Q: A phenylalanine set between a proline and an aspartate marks a loop of this target, a RelB/DinJ family antitoxin from a type II toxin-antitoxin system of Coriobacteriia. The binder is an antibody Fv, numbered sequentially along each chain.

Target: MRIDADLKAAFEGTLRGIGVDPTCAMRSFAFQIVLEGSIPFDPVDAGFEAGGKTAVTSVKIPEDVAGEMESVLKGLGTNFSQAVRLLALQTTALGGMPFAAGIPREAS

Starting design: VH: EVQLVQSGAEVKKPGSSVKVSCKASGGSFRSFFLSWVRQAPGQGLEWMGAINLLRGYTNYAQKFQGRVTITADESTSTAYMELSSLRSEDTAVYYCARREFRRSNLSYWGQGTLVTVSS VL: NFMLTQPHSVSESPGKTVTISCTRSSGNIGNYLVQWYQQRPGSAPTTVIYEDNKRPSGVPDRFSGSIDSSSNSASLTISGLKTEDEADYYCQSAEGPILGLIFGGGTKLTVL

Backbone model:
């Protein structure tokens, strides 16, 4: 998938700064999308200024997880490339991961 | 199976607000989006906004941004839609609707709530 | 922003086949999932097709959905038309990239 190079650098730098491997973060994100059936954080548009250059990012996701994830995202009107962009924007803005793995405590 | 029961019909004056409730019963109260969709008399379906019931975040149609607020109370399994600054054009049936887990369609619909805005 | 355009009305005789179109004004319809809803007067909508071409349990197989990329449209086809199929039909797609929904304007099906 393709992502703005400056955004990619900011995302990876933020995660490594807190001891999180960016590839593991993206796999956790894919799994969390399937687990929740949605984006696991408020998808706020952070307004990141694109630098005009793109970089290629790849991550291996188990085929069954990838298939379910793509179906969920397509039903939300998006795709994994756009979802990863949102993750990168939110991670950069917060200075850390915008979600924890697993289901948050259910009130009911 | 999830059932959605909405609050009763309301008559409102222009400039006021209305708050419609949508109580879920049956099945598990799980991670789903709950949408609000309205239908003016003789008109089509119009999406107003949605809430992620697990995470609490919302998304509103641009037309209603600033006038609509969607909330949920997990302890009562009830969602709410509040529409402010009512106008006669807001006269409609208001539906809550939600997806079956991981489906793209609105599988469960409330019975609808008629809101009439008149002077 | 995009629109989903449906014919205002269609009519056909019992036993015949009708097709209701849903044309997307911009963006590739194949990148989104299309749903179809049936609504009878005084009732909430019910799903007849989801995710382009899938039928919920209890929906007869004479209801089918399809996507035509060349015309950037979705279609609902009802074969073996019955008088009970007389209703309003809406297509629906997601508004990218986040969580919005757009409905088509609706089509009144009359079975004569």
């Amino acid at each position: 998938m393709r992502i703005d190079a400056d955004l990619k650098a900011a995302f990876e730098g933020t995660l490594r700064g807190i001891g999180v491997d960016p590839t593991c973060a993206m796999r956790s994100f894919a799994f969390q999308i399937v687990l929740e059936g949605s984006i696991p954080f408020d998808p706020v548009d952070a307004g990141f200024e694109a630098g005009g250059k793109t970089a290629v990012t790849s991550v291996k996701i188990p085929e069954d997880v990838a298939g379910e994830m793509e179906s969920v995202l397509k039903g939300l009107g998006t795709n994994f490339s756009q979802a990863v962009r949102l993750l990168a924007l939110q991670t950069t803005a917060l200075g850390g991961m915008p979600f924890a793995a697993g289901i948050p405590r259910e009130a009911s | 199976e999830v059932q959605l029961v909405q609050s009763g019909a309301e008559v409102k004056k222009p400039g006021s607000s209305v708050k419609v409730s949508c109580k879920a019963s049956g099945g598990s109260f799980r991670s789903f989006f709950l949408s609000w969709v309205r239908q003016a008399p003789g008109q089509g379906l119009e999406w107003m906004g949605a809430i992620n019931l697990l995470r609490g975040y919302t998304n509103y149609a641009q037309k209603f941004q600033g006038r609509v607020t969607i909330t949920a109370d997990e302890s009562t399994s009830t969602a709410y839609m509040e529409l402010s600054s009512l106008r006669s054009e807001d006269t409609a049936v208001y539906y809550c609707a939600r997806r079956e887990f991981r489906r793209s369609n609105l599988s469960y619909w409330g019975q609808g709530t008629l809101v009439t805005v008149s002077s | 922003n995009f629109m989903l355009t449906q014919p205002h009305s269609v009519s056909e005789s019992p036993g015949k086949t009708v097709t209701i179109s849903c044309t997307r004004s911009s963006g590739n319809i194949g990148n989104y999932l299309v749903q179809w809803y049936q609504q009878r007067p005084g009732s909430a909508p019910t799903t007849v097709i989801y995710e382009d071409n899938k039928r919920p349990s209890g929906v007869p197989d004479r209801f089918s959905g399809s996507i035509d990329s060349s015309s950037n449209s979705a279609s609902l086809t009802i074969s073996g038309l019955k008088t009970e199929d007389e209703a309003d039909y809406y297509c629906q797609s997601a508004e990218g990239p986040i969580l919005g929904l757009i409905f088509g304007g609706g089509t009144k099906l009359t079975v004569l």

How do they meet?

A: VH lies along the target from Val34 to Pro43, a stretch that includes that residue, Phe41, while VL mainly covers target Lys74 to Gly77. All structures and binding effects here are computed, and none is an experimental finding. Each mutant is compared with the reference, the best design so far.

Q: Does VL tyrosine 32 to alanine hurt binding?

A: No, predicted binding is essentially unchanged, and the reference stays. In CDR-L1, the ring rests against target Gly77, whereas alanine only grazes Gly77 and Lys74. VL Gly96 gains a backbone hydrogen bond with target Gly77, which may offset the loss.

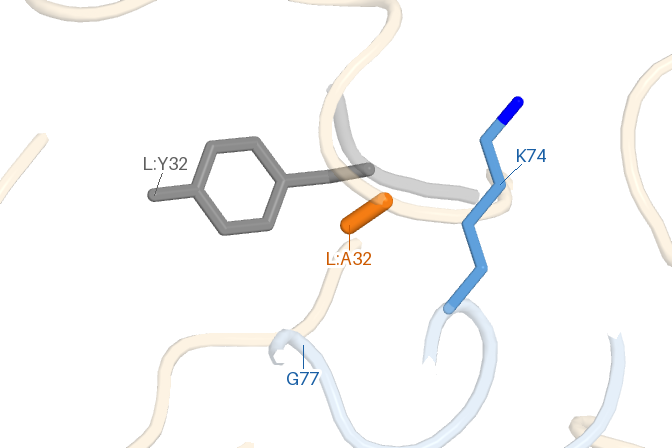
VL tyrosine 32 to alanine, with the old side chain gray, the new one orange, and target Lys74 and Gly77 blue. In every panel, a dashed line is a polar contact in that particular model; the description keeps to bonds found in a majority of the models.

Q: Is VH tyrosine 57 to asparagine with VH arginine 102 to leucine an improvement or a regression?

A: A large predicted regression. Tyr57, in CDR-H2, hydrogen-bonds to the backbone of target Ile39 and lies against Phe41, Asp42 and Pro43. Arg102, in CDR-H3, touches target Val34, bonds to its backbone and forms a salt bridge with Glu68. The mutant cannot be placed reliably, so its contacts are unknown.

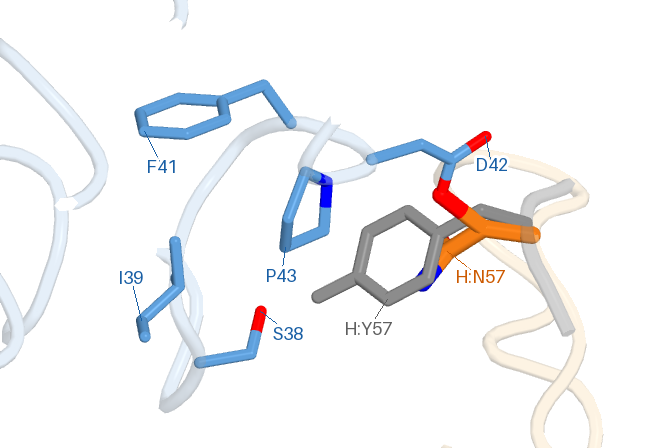
VH tyrosine 57 to asparagine, beside target Ile39, Phe41, Asp42 and Pro43.

Q: Does VH phenylalanine 33 to isoleucine reduce affinity?

A: No, predicted affinity increases, and this becomes the reference. In CDR-H1, phenylalanine touches target Ser38 and Leu76, while isoleucine keeps only Ser38. Elsewhere, VH Glu74 gains a salt bridge with target Arg105. A smaller side chain may let the surfaces settle better, though the local contacts do not explain the gain.

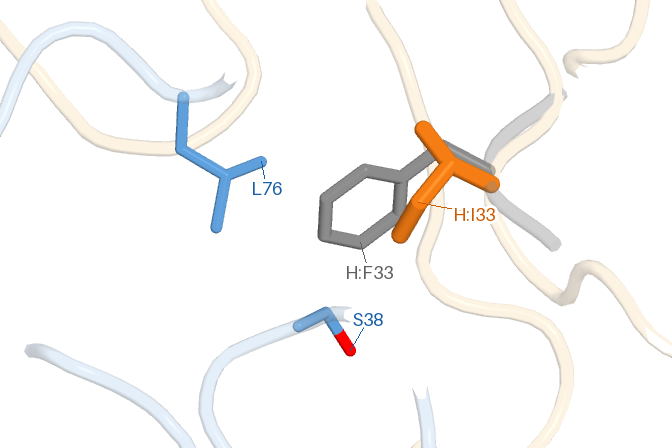
VH phenylalanine 33 to isoleucine, with target Ser38 and Leu76.

Q: After VL tyrosine 32 to alanine and VL isoleucine 98 to lysine together, how well does the antibody bind?

A: Probably better than before, by the prediction, and both are carried forward. In CDR-L3, isoleucine touches target Ile39, Pro43, Leu76 and Thr78. Lysine keeps Pro43 and adds a salt bridge with target Asp42. VH also gains contacts with target Glu106 and Ala107. The alanine again only grazes the target and is neutral alone in the starting design, so the lysine is the likelier cause.

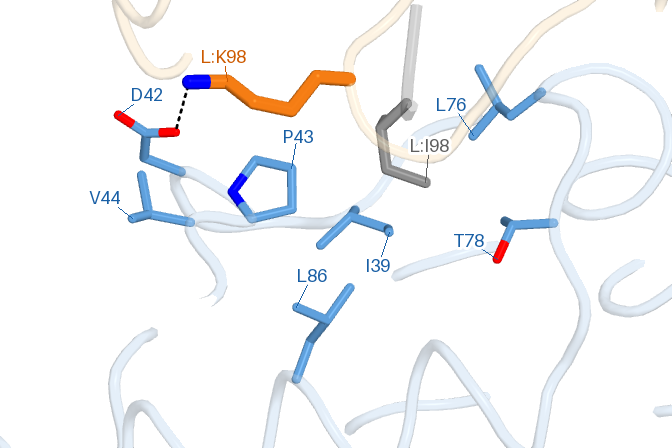
VL isoleucine 98 to lysine, among target Ile39, Asp42, Pro43, Leu76 and Thr78.

Q: Is complex formation favored or disfavored by VH arginine 99 to serine?

A: Neither, as modelled, so the reference stays. Arginine hydrogen-bonds to the backbone of target Gly37, while serine makes no lasting contact. That bond may be worth little, or new contacts from VH Arg30 and Phe32 around target Arg105 and Glu106 may compensate.

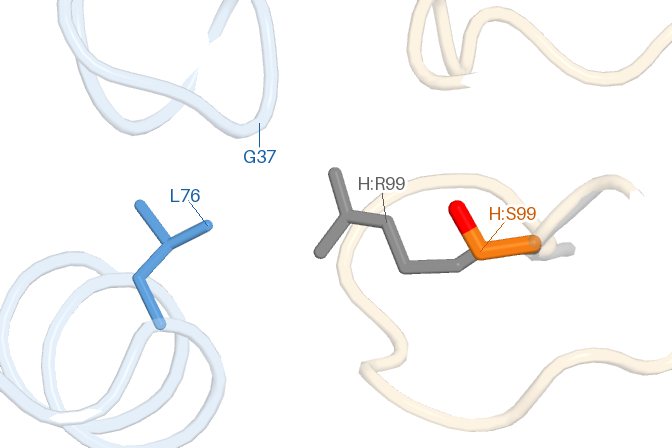
VH arginine 99 to serine, with target Gly37 and Leu76.

Q: Will VH tyrosine 57 to arginine with VL leucine 33 to asparagine let the antibody engage more strongly?

A: No, it is predicted to engage less strongly. Arginine pairs with target Glu36, bonds to the Pro40 backbone and still touches Phe41, but gives up Ile39, Asp42 and Pro43. Asparagine touches target Lys74 without leucine's backbone bond there or its contact with Gly75. The antibody also shifts on the target, and neither mutation can be singled out.

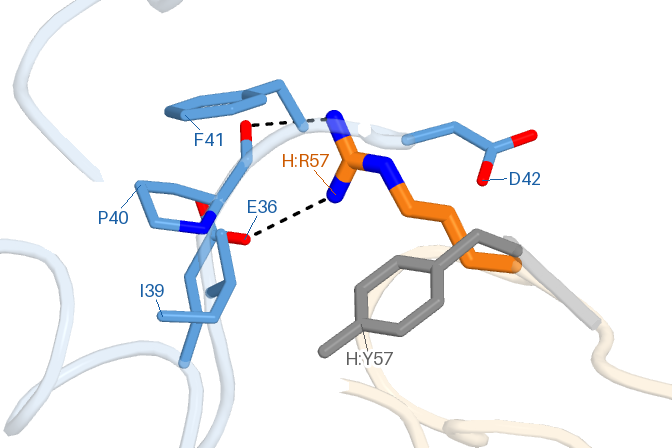
VH tyrosine 57 to arginine near target Glu36, Pro40 and Phe41, with the old binder laid onto the new pose.

Q: Does VL alanine 94 to glycine with VL glycine 96 to leucine hurt binding?

A: Yes, predicted binding suffers greatly. Ala94 sits against target Leu76, which glycine merely brushes. Gly96 makes backbone hydrogen bonds with target Leu76 and Gly77, while leucine keeps only the first and leans on Gly77 and Thr78. Glycine allows backbone shapes that other residues resist, so moving it may disturb CDR-L3.

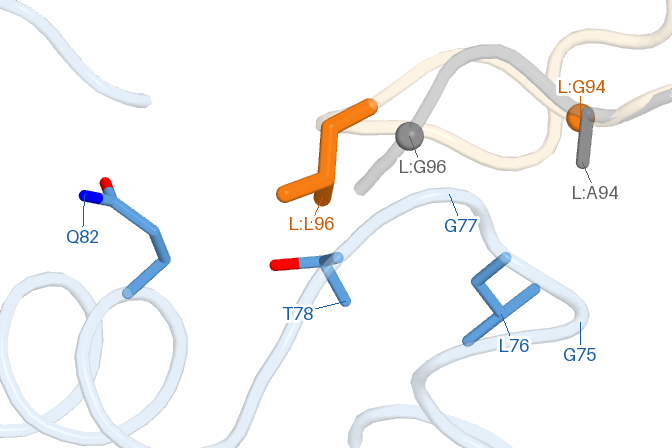
VL alanine 94 to glycine and glycine 96 to leucine, beside target Gly75 to Thr78.

Q: Is VH phenylalanine 29 to tyrosine with VL leucine 33 to phenylalanine an improvement or a regression?

A: A predicted improvement, and the new reference. VL Phe33 lacks leucine's backbone bond with target Lys74, but covers Ser71 as well as Lys74 and Gly75. VH Tyr29 loses phenylalanine's backbone bond and packing with target Ala107, and other VH contacts near there go too. A flat ring plausibly suits a helix face with small serine and glycine residues, although neither mutation is tested alone.

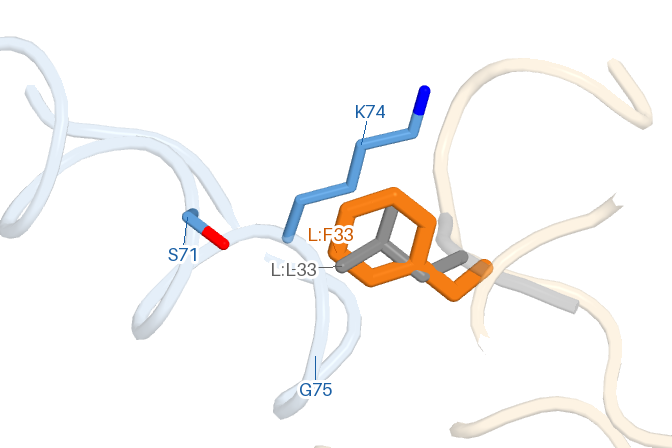
VL leucine 33 to phenylalanine, against target Ser71, Lys74 and Gly75.

Q: Does VL phenylalanine 33 to asparagine with VL proline 97 to isoleucine reduce affinity?

A: Yes, computed affinity falls sharply. Asparagine regains the backbone bond with target Lys74 but loses Ser71. Isoleucine keeps proline's contacts with target Pro43, Thr78 and Leu86 and adds Ile39 and Ala83, yet neighboring VL Gly96 loses its backbone bond with target Leu76. Proline's rigidity may matter more than extra packing.

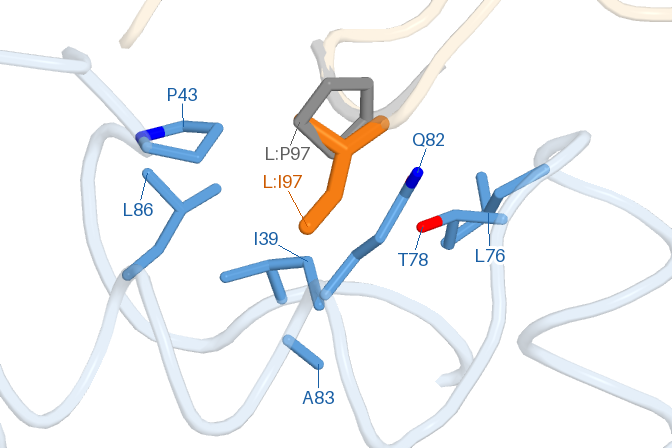
VL proline 97 to isoleucine, among target Ile39, Pro43, Thr78, Ala83 and Leu86.

Q: After VH tyrosine 57 to lysine and VL proline 97 to isoleucine, how well does it bind?

A: Probably far less well, the prediction says. The mutations remove the tyrosine ring from the target loop around Phe41 and the proline from beside target Pro43, Thr78 and Leu86. No trustworthy arrangement emerges to show what the replacements do.

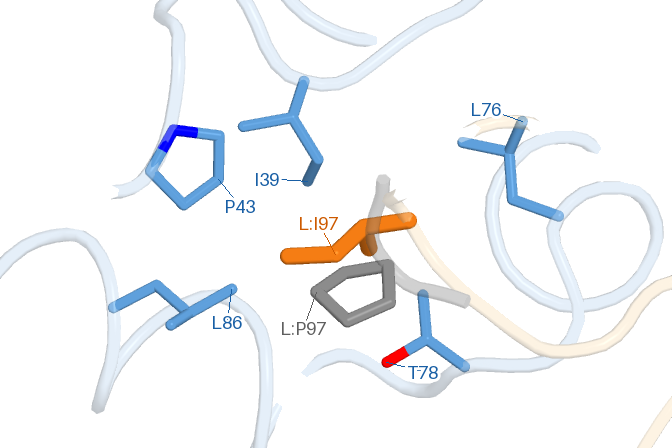
VL proline 97 to isoleucine, with target Pro43, Thr78 and Leu86.

Q: Is complex formation favored or disfavored by VH leucine 54 to valine with VL phenylalanine 33 to methionine?

A: Disfavored, as modelled. In CDR-H2, leucine touches target Glu36, while the shorter valine touches Pro104 instead. Methionine keeps target Lys74 and Gly75 but misses Ser71. That fits a preference for a ring on this helix, though the valine may share the cost.

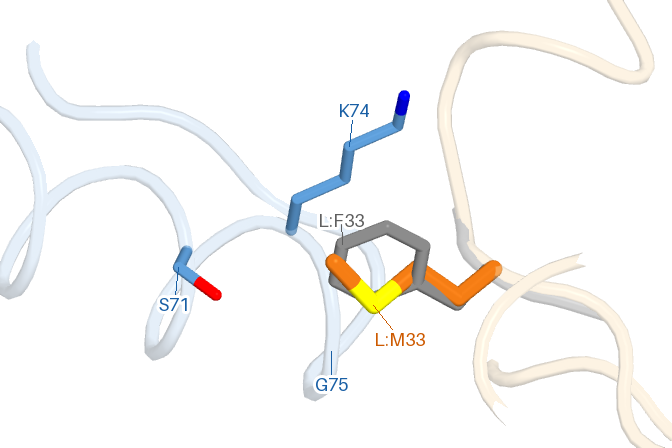
VL phenylalanine 33 to methionine, against target Ser71, Lys74 and Gly75.

Q: Will VH tyrosine 57 to asparagine with VH phenylalanine 101 to aspartate let it engage more strongly?

A: No, weaker engagement is expected. Of tyrosine's target partners, asparagine keeps only Asp42. Phe101, in CDR-H3, just skims target Val34, and aspartate finds no stable partner. The salt bridge from VH Arg102 to target Glu68 also goes, as does the contact of VL Pro97 with target Pro43.

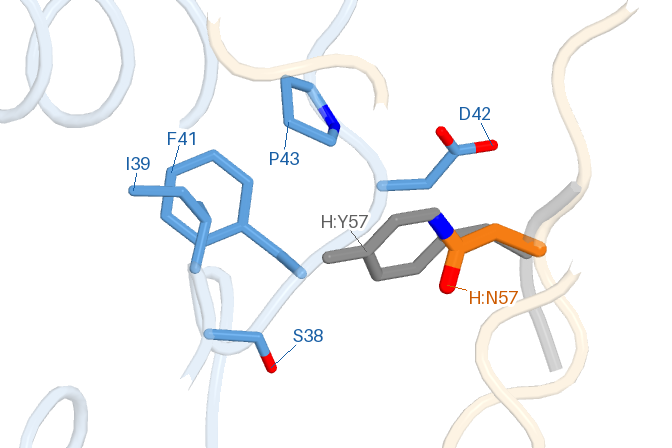
VH tyrosine 57 to asparagine, near target Ile39, Phe41, Asp42 and Pro43.

Q: Does VH tyrosine 57 to arginine alone hurt binding?

A: Yes, it hurts predicted binding. Arginine again pairs with target Glu36 and bonds to the Pro40 backbone, keeping Phe41 and Asp42 but losing Ile39 and Pro43. Meanwhile VH Arg55 loses its own hold on target Pro40. The two arginines appear to compete for one spot, leaving part of tyrosine's job undone.

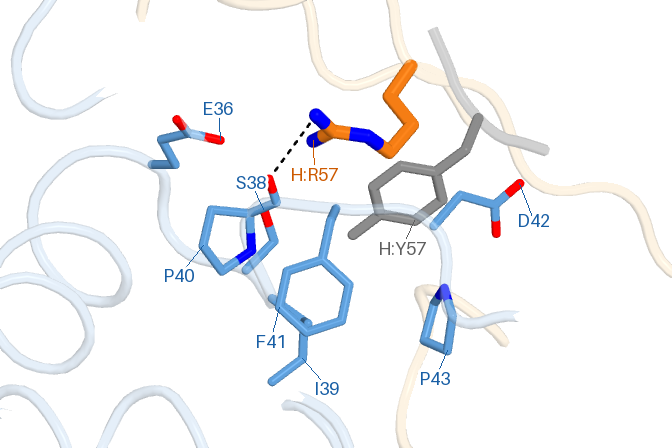
VH tyrosine 57 to arginine, with target Glu36 and Ser38 to Pro43.

Q: Is VH isoleucine 33 to threonine an improvement or a regression?

A: Neither; it is predicted to perform on par, and isoleucine stays. Isoleucine rests on target Ser38, which threonine hardly reaches, while VH gains hydrogen bonds to target Gly37, Glu106 and Ala107. Both side chains are compact and branched, so size may count for more than hydrophobicity here.

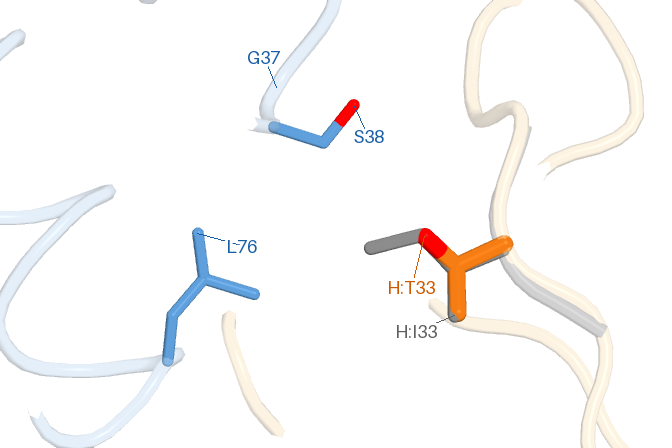
VH isoleucine 33 to threonine, with target Gly37, Ser38 and Leu76.

Q: Does VH arginine 55 to glycine with VL proline 97 to leucine reduce affinity?

A: Yes, predicted affinity drops steeply. Glycine has no side chain to replace arginine's salt bridge with target Glu36 or its bond to the Pro40 backbone. Leucine lacks the rigid ring that proline sets against target Pro43, Thr78 and Leu86. The mutant's placement is too uncertain to describe new contacts.

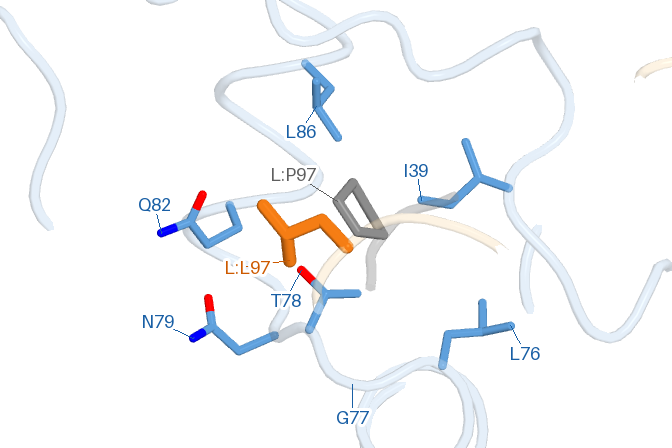
VL proline 97 to leucine near target Leu76, Thr78 and Leu86, with the mutant laid onto the earlier design's pose.

Q: After VH arginine 55 to methionine and VL glycine 30 to glutamate, how well does it bind?

A: Probably far less well, as computed. Methionine still touches target Pro40 but makes neither the hydrogen bond there nor the salt bridge with Glu36. In CDR-L1, glycine only brushes target Lys74, whereas glutamate bonds to it through its own backbone. Losing the arginine seems the likelier cause, though the two are not separated.

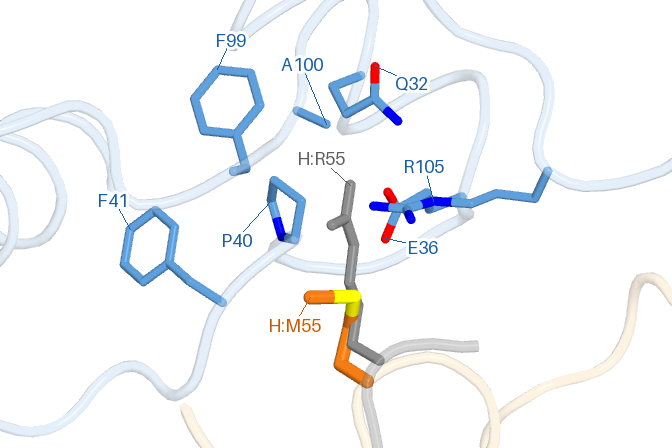
VH arginine 55 to methionine, with target Glu36, Pro40 and Phe41.

Q: Which design is best overall?

A: The one with VH Tyr29 and Ile33 and VL Ala32, Phe33 and Lys98. It is predicted to bind far better than the start, with a confidently modelled interface.

Final design: VH: EVQLVQSGAEVKKPGSSVKVSCKASGGSYRSFILSWVRQAPGQGLEWMGAINLLRGYTNYAQKFQGRVTITADESTSTAYMELSSLRSEDTAVYYCARREFRRSNLSYWGQGTLVTVSS VL: NFMLTQPHSVSESPGKTVTISCTRSSGNIGNAFVQWYQQRPGSAPTTVIYEDNKRPSGVPDRFSGSIDSSSNSASLTISGLKTEDEADYYCQSAEGPKLGLIFGGGTKLTVL

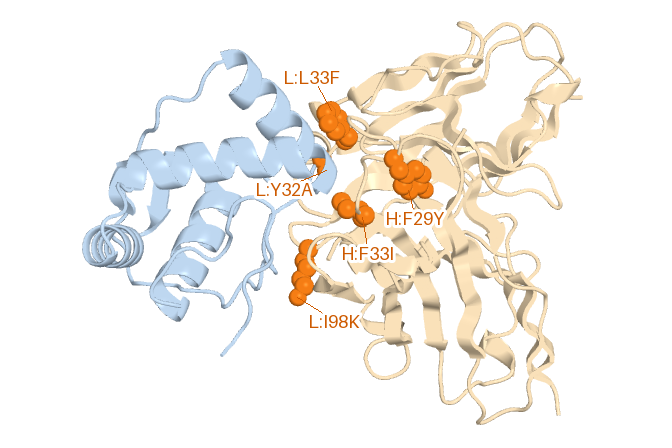
The whole final complex, with the target pale blue, the binder pale orange, and side chains that differ from the start as orange spheres.

Q: What does this target want from a binder?

A: Along the target from Glu36 to Pro43, the predictions favor positive charges facing the acids: VH Arg55 for target Glu36, and VL Lys98 for target Asp42. Between them they favor VH Tyr57, which supplies both a ring and a hydrogen bond. Every mutant replacing it fares worse, even when it adds a salt bridge. VH position 33 does better with a compact side chain than with phenylalanine.

On the target helix from Glu68 to Leu76, the favored design lays VL Phe33 over target Ser71, Lys74 and Gly75, with salt bridges from VH Arg102 to target Glu68 and VL Asp52 to target Lys74. VL Ala94, Gly96 and Pro97 fit around target Leu76 and Thr78. The predictions argue against putting larger aliphatic residues at VL positions 96 and 97 or removing the charge at VH position 55, though that evidence comes from paired mutations.